A tyrosine on one helix of the IraD/Gp25-like domain-containing protein marks the site considered here. Leucine and alanine side chains lie along the same helix, charged residues sit toward both ends, and a strand runs alongside.

The target sequence is: MKGMDAKTGKALEEIDHLKQSIIDILTTPVNSRIMRRSYGSRLFELVDKPVNRDLTLEIYAATAEALGKFEMRFKLEKVKMTEVKEGKVTLDLEGLYVPSGKNIRFDGVVV

The starting design, a minibinder of 74 residues with three helices, is: DAAEIRQQIGLFLNLLKDLIEQGKLEKDPSDVYKVNRELARLVERYEAAGWSDPEYEEYKRQFEEVRAKYGLPQ

Co-folded model of the target and the binder:
């Protein structure tokens, strides 16, 4: 395999970094890091519970809470839970990338 | 903090509109009323904290418009 001759150091890398940050925030349990702030999300408490309508609303609230607190570049506007299996949920996220003002989507985010 | 609650308001407003568009108000309105109640609670929390900004005001305007159009409780 030939390595990439020149890596694209453009907006695509910014969006990839944003996606990685979003995944890190949503998959990091609050109180799991030695920090003064409660970095992460409470999603880990929710994904082990039996799935029902009230759980879906709680998952959406926890997602918005965590991203609103820790990821200022992304303004979450919609979330849809597309798959649920033991201990994991898959989310489709849609929102605004604040620096560009453009709407972006991250499909298939496993938390 | 303001950003956390404001983002939840926007998210649940979008969910409220989606549930109504899917016909849930007629078929199984319990989720519509639950989301409406949660939105009202979030708005009260936002205003009780003394926060206001143009983004919040637009969400509040849309929320009031939806409640008026579909007769949802205050």
């Amino acid at each position: 395999m030939k390595g990439m001759d020149a890596k694209t150091g453009k907006a695509l890398e910014e969006i990839d970094h944003l996606k990685q940050s979003i995944i890190d925030i949503l998959t990091t349990p609050v109180n799991s890091r030695i920090m003064r702030r409660s970095y992460g999300s409470r999603l880990f408490e929710l994904v082990d519970k039996p799935v029902n309508r009230d759980l879906t609303l709680e998952i959406y609230a926890a997602t918005a809470e965590a991203l609103g607190k820790f990821e200022m570049r992304f303004k979450l506007e919609k979330v849809k839970m597309t798959e649920v299996k033991e201990g994991k949920v898959t989310l489709d996220l849609e929102g605004l990338y604040v620096p560009s003002g453009k709407n972006i989507r991250f499909d298939g985010v496993v938390v | 903090d303001a950003a956390e609650i404001r983002q939840q308001i926007g998210l649940f407003l979008n969910l409220l509109k989606d549930l109504i568009e899917q016909g849930k108000l007629e078929k199984d309105p319990s989720d519509v009323y639950k989301v409406n109640r949660e939105l009202a609670r979030l708005v009260e929390r936002y205003e009780a904290a003394g926060w206001s900004d143009p983004e919040y005001e637009e969400y509040k305007r849309q929320f009031e418009e939806v409640r008026a159009k579909y007769g949802l409780p205050q």

Everything said here about binding comes from structures and outcomes predicted by computer, and none of it is measured. Each mutant carries substitutions in the binder and is compared with the baseline, the best design up to that point.

Glu4, on the binder's first helix, rests against target Lys69 and lies near the like-charged target Glu65. What does Glu4 to Asp do?

Predicted binding is essentially unchanged, so the starting design remains the baseline. The shorter acid forms a salt bridge with target Lys69, and new polar contacts appear elsewhere, but it also presses against target Glu65. Attraction and repulsion may roughly cancel.

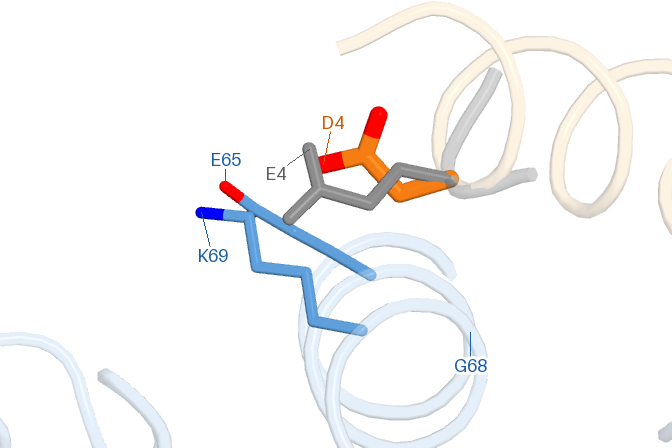
Glu4 to Asp beside target Glu65, Gly68 and Lys69, with the old side chain gray, the new one orange and target residues blue. Here and below, any dashes link polar atoms that lie close in one sampled model; the description keeps to bonds found in a majority of the models.

Binder Leu15, on the first helix, touches target Tyr60, while binder Glu55, on the third, forms a salt bridge with target Lys75. How do Leu15 to Ala and Glu55 to Arg fare together?

This mutant is inferior by the score and is set aside. It cannot be placed reliably on the target. Lost hydrophobic contact or a positive charge facing target Lys75 could be responsible, and the pairing leaves open which matters.

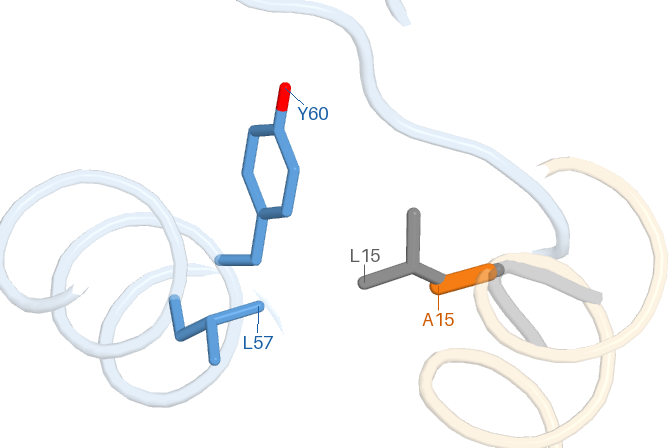
Leu15 to Ala, laid onto the baseline's pose, with target Leu57 and Tyr60.

What if the binder's acid beside target Glu65 and Lys69 becomes aromatic, through Glu4 to Tyr?

The substitution is predicted to weaken binding and is not kept. No dependable model of the complex emerges, so it is only a guess that the bulky ring fits poorly between these charged side chains.

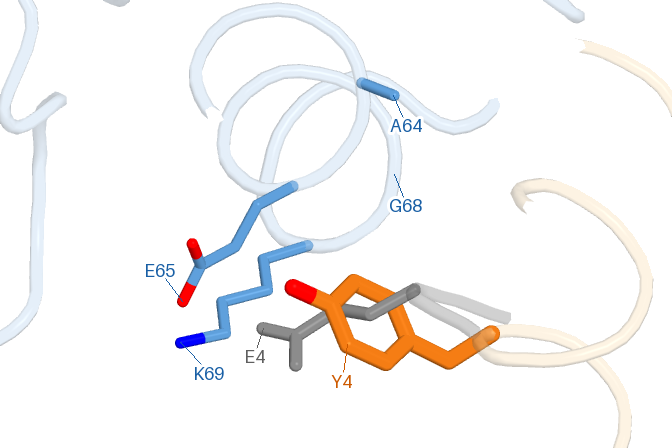
Glu4 to Tyr near target Ala64, Glu65, Gly68 and Lys69.

Asp31, on the binder's second helix, lies against target Arg53 and forms a salt bridge with it. What follows from Asp31 to Tyr?

The mutant is far superior by the score and becomes the baseline. Tyr31 gives up the salt bridge but still lies against target Arg53 and now reaches target Leu57. The first helix gains contacts too, including binder Gln8 with target Ala61. A ring covering both the arginine and the neighboring leucine is probably worth more here than the charge pair.

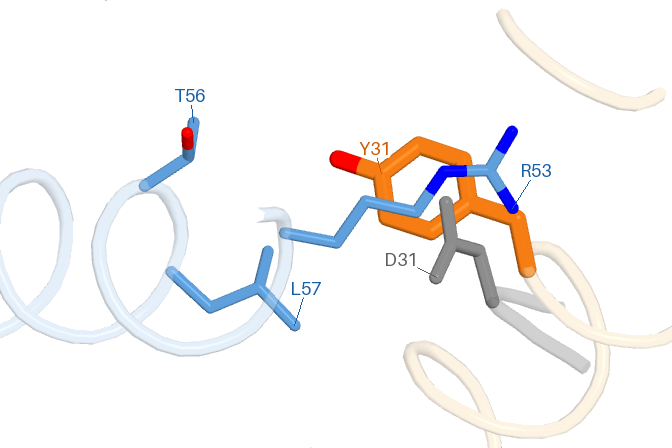
Asp31 to Tyr with target Arg53, Thr56 and Leu57.

Leu11, on the binder's first helix, now contacts target Tyr60, Leu76, Lys78 and Val79. How does Leu11 to Val compare?

It is predicted to strengthen binding and is carried forward. Val11 sits against target Ala64, Leu76 and Glu77, and binder Gln7 gains hydrogen bonds to the backbone of target Ala64 and Leu76. The smaller side chain may let the binder's helix settle more snugly between the target's helix and strand.

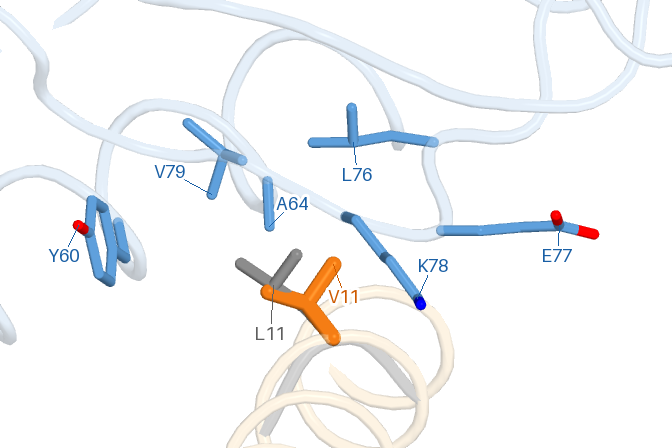
Leu11 to Val among target Tyr60, Ala64 and Leu76 through Val79.

On the binder's second helix, Lys34 forms a salt bridge with target Asp54 and touches target Leu57, which binder Glu38 only grazes. What comes of combining Lys34 to Gln with Glu38 to Ile?

By the score the pair is superior, and both join the baseline. Gln34 hydrogen-bonds to target Asp54 and stays in contact with target Leu57, against which Ile38 now packs. Surrounding that leucine with less charge and more hydrocarbon plausibly helps, though neither substitution can be credited alone.

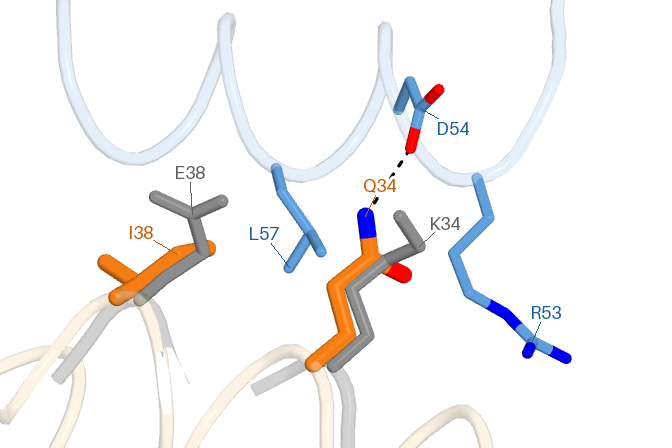
Lys34 to Gln and Glu38 to Ile with target Arg53, Asp54 and Leu57.

In this baseline, Asp18 on the binder's first helix makes a salt bridge with target Lys78. What is the effect of Asp18 to Ser?

Binding is predicted to weaken sharply, so Asp18 stays. The mutant's position on the target is uncertain. Serine is short and uncharged, and presumably cannot replace the acid's attraction to the lysine.

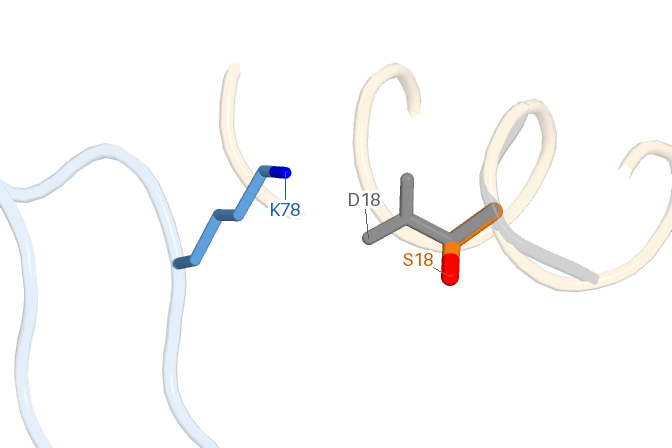
Asp18 to Ser, overlaid on the baseline's pose, with target Lys78.

Binder Glu4 now rests against target Glu65. How does the hydrophobic substitution Glu4 to Leu turn out?

It is inferior by the score and is dropped. Leu4 touches target Glu65 and Lys69. Nearby, binder Gln8 gains a hydrogen bond to the backbone of target Ala61 but loses its packing against target Ala64 and Glu65. That rearrangement may cost more than is gained by removing one of two neighboring acids.

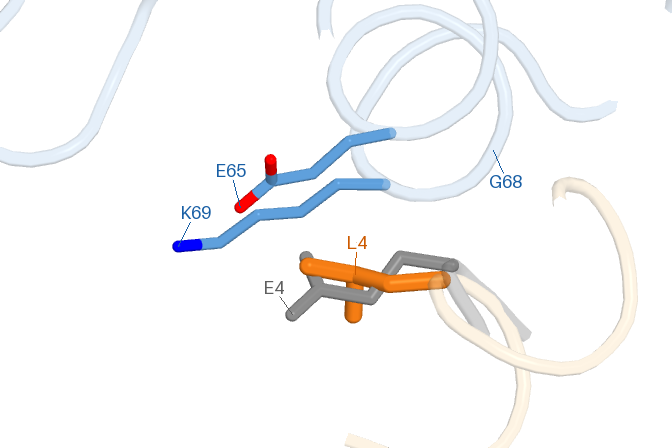
Glu4 to Leu beside target Glu65, Gly68 and Lys69.

Phe12, on the binder's first helix, covers target Leu57, Tyr60 and Ala61. What happens with Phe12 to Met?

Methionine is predicted to weaken binding, and the baseline stands. Met12 still meets target Tyr60 and Ala61 but no longer target Leu57. A slim, flexible chain probably covers this hydrophobic patch less fully than a flat ring does.

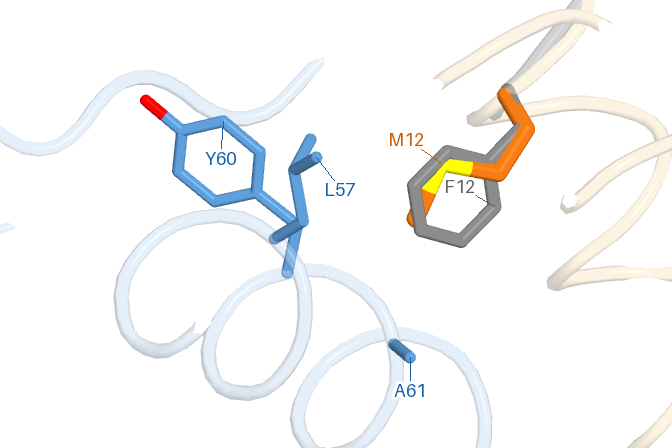
Phe12 to Met with target Leu57, Tyr60 and Ala61.

Asp28, in the loop between the binder's first and second helices, forms a salt bridge with target Arg53. Where does Asp28 to Trp rank?

It is far inferior by the score and is discarded. Trp28 hardly reaches the arginine, binder Ser30 loses its hydrogen bond to that residue, and binder Phe12 loses contact with target Tyr60. Unlike the ring at binder position 31, this one seems to offer almost no packing in return for the lost charge pair.

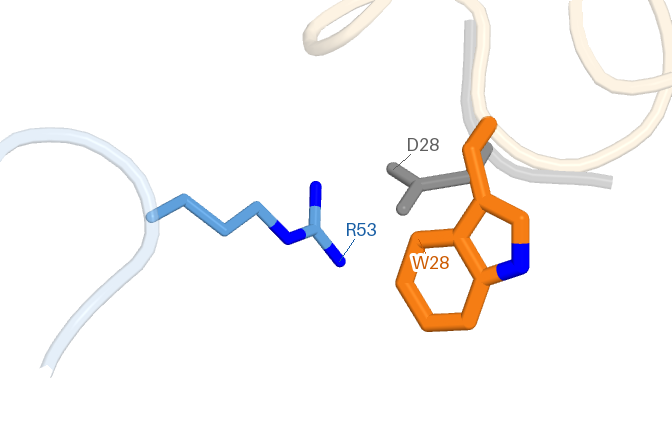
Asp28 to Trp near target Arg53.

Suppose the same loop partner of target Arg53 undergoes Asp28 to Arg instead. What then?

A large weakening of binding is predicted, and Asp28 is retained. Binder Arg28 puts a positive charge close to target Arg53, likely turning attraction into repulsion. Both mutants at this position remove the salt bridge, which suggests that the acid itself matters.

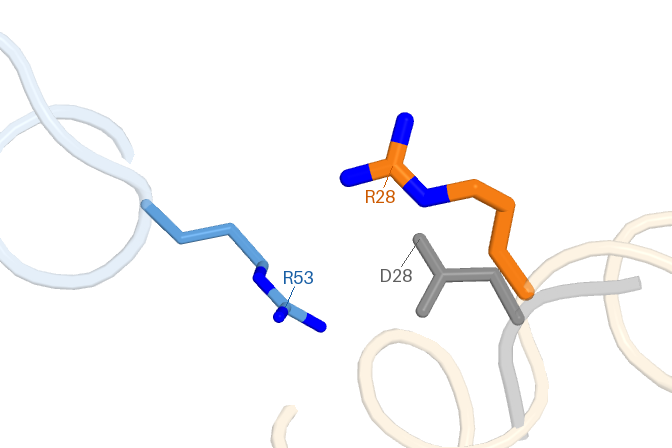
Asp28 to Arg near target Arg53.

Back where the binder's first helix touches target Glu65, what does Glu4 to Met bring?

The mutant is about level by the score, so Glu4 remains. Met4 contacts target Glu65 and Lys69, and binder Gln8 gains a hydrogen bond to the backbone of target Ala61, much as with leucine. Here, however, Gln8 keeps its packing, which may be why methionine is tolerated.

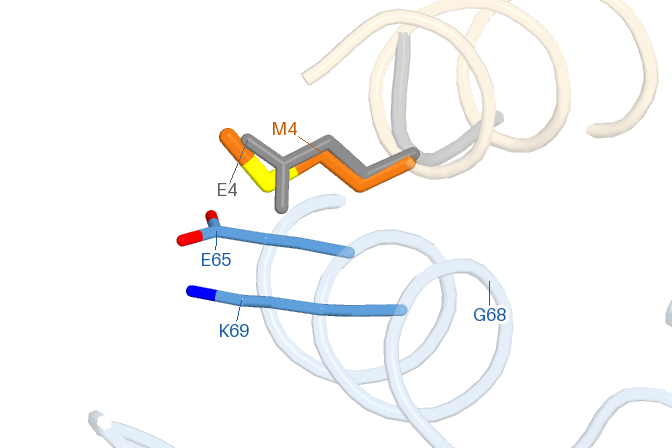
Glu4 to Met beside target Glu65, Gly68 and Lys69.

Phe12 to Arg replaces the binder's ring over target Leu57, Tyr60 and Ala61 with a long, charged side chain. How does the design respond?

The substitution is predicted to weaken binding greatly and is rejected. The complex cannot be modelled with confidence. A likely reason is that arginine sacrifices the ring's packing and brings a charge into a largely nonpolar patch.

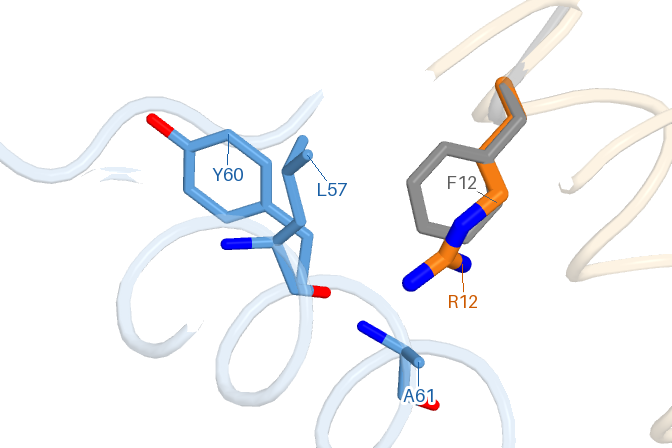
Phe12 to Arg, laid onto the baseline's pose, with target Leu57, Tyr60 and Ala61.

Gln7, on the binder's first helix, hydrogen-bonds to the backbone of target Ala64 and Leu76 and lies against target Gly68 and Leu76. What results from Gln7 to Ile?

Predicted binding holds about steady, and the baseline keeps Gln7. Isoleucine cannot make those hydrogen bonds, but it nestles against target Ala64, Gly68 and Lys75. Nonpolar contact appears to make up for the polar interactions it replaces.

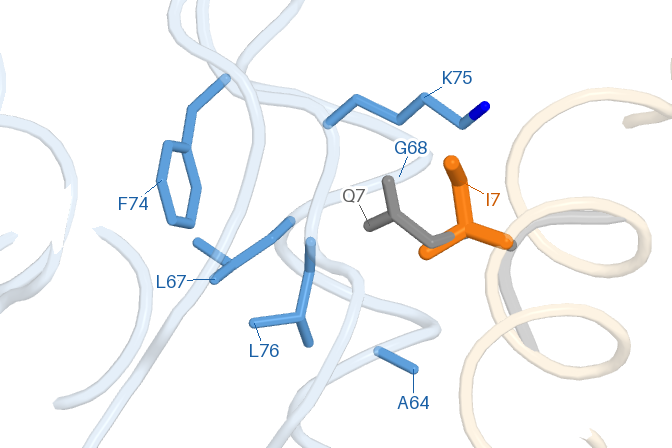
Gln7 to Ile among target Ala64, Leu67, Gly68 and Phe74 through Leu76.

What does Asp18 to Leu do, given that this binder acid pairs with target Lys78?

By the score the mutant is far inferior, and it is not adopted. It yields no trustworthy bound arrangement. Since a small polar residue and a larger hydrophobic one both fare badly here, the missing negative charge is the simplest explanation.

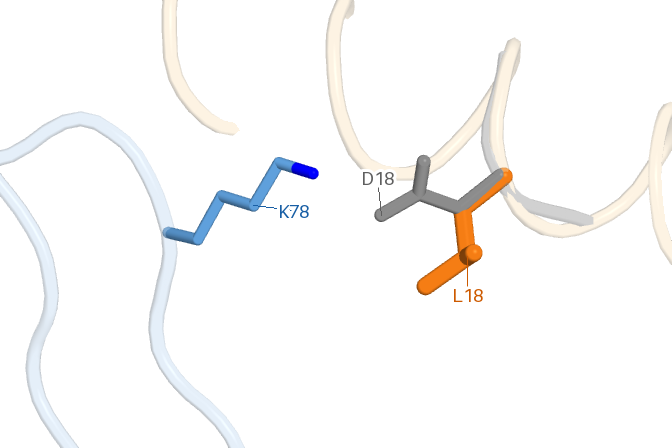
Asp18 to Leu, overlaid on the baseline's pose, with target Lys78.

Phe12 to Val puts a compact hydrophobic residue where the binder meets target Leu57, Tyr60 and Ala61. How does it fare?

Valine is predicted to weaken binding severely, so Phe12 stays. With no reliable placement, the new contacts are unknown, but valine is probably too short to span the patch. That would fit the milder loss with methionine, which is also nonpolar but longer.

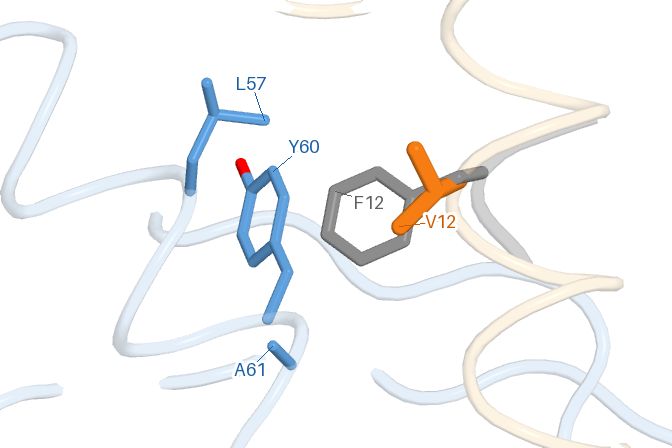
Phe12 to Val, laid onto the baseline's pose, with target Leu57, Tyr60 and Ala61.

The best design overall carries Leu11 to Val, Asp31 to Tyr, Lys34 to Gln and Glu38 to Ile. It is far superior to the start by the score, and its interface is predicted with confidence.

Its sequence is: DAAEIRQQIGVFLNLLKDLIEQGKLEKDPSYVYQVNRILARLVERYEAAGWSDPEYEEYKRQFEEVRAKYGLPQ

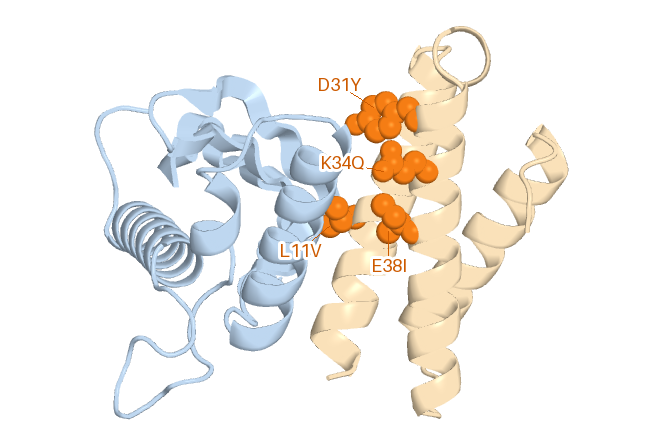
The final complex, with the target pale blue, the binder pale orange and side chains that differ from the start as orange spheres.

The predictions favor a binder that covers target Leu57, Tyr60 and Ala61 with nonpolar side chains and meets the flanking positive charges with acids. On the binder, that means a broad ring at Phe12, a compact hydrophobic residue at Val11, and an aromatic Tyr31 spanning target Arg53 and Leu57. Binder Gln34 and Ile38 are favored as a pair beside target Asp54 and Leu57. The key acids are binder Asp18, facing target Lys78, and binder Asp28, facing target Arg53. Binder position 7 accepts glutamine or isoleucine, and position 4 accepts either acid or methionine.

The predictions disfavor removing either key acid, shrinking or charging binder Phe12, placing tyrosine or leucine at binder position 4, and trimming binder Leu15 while reversing the charge of binder Glu55.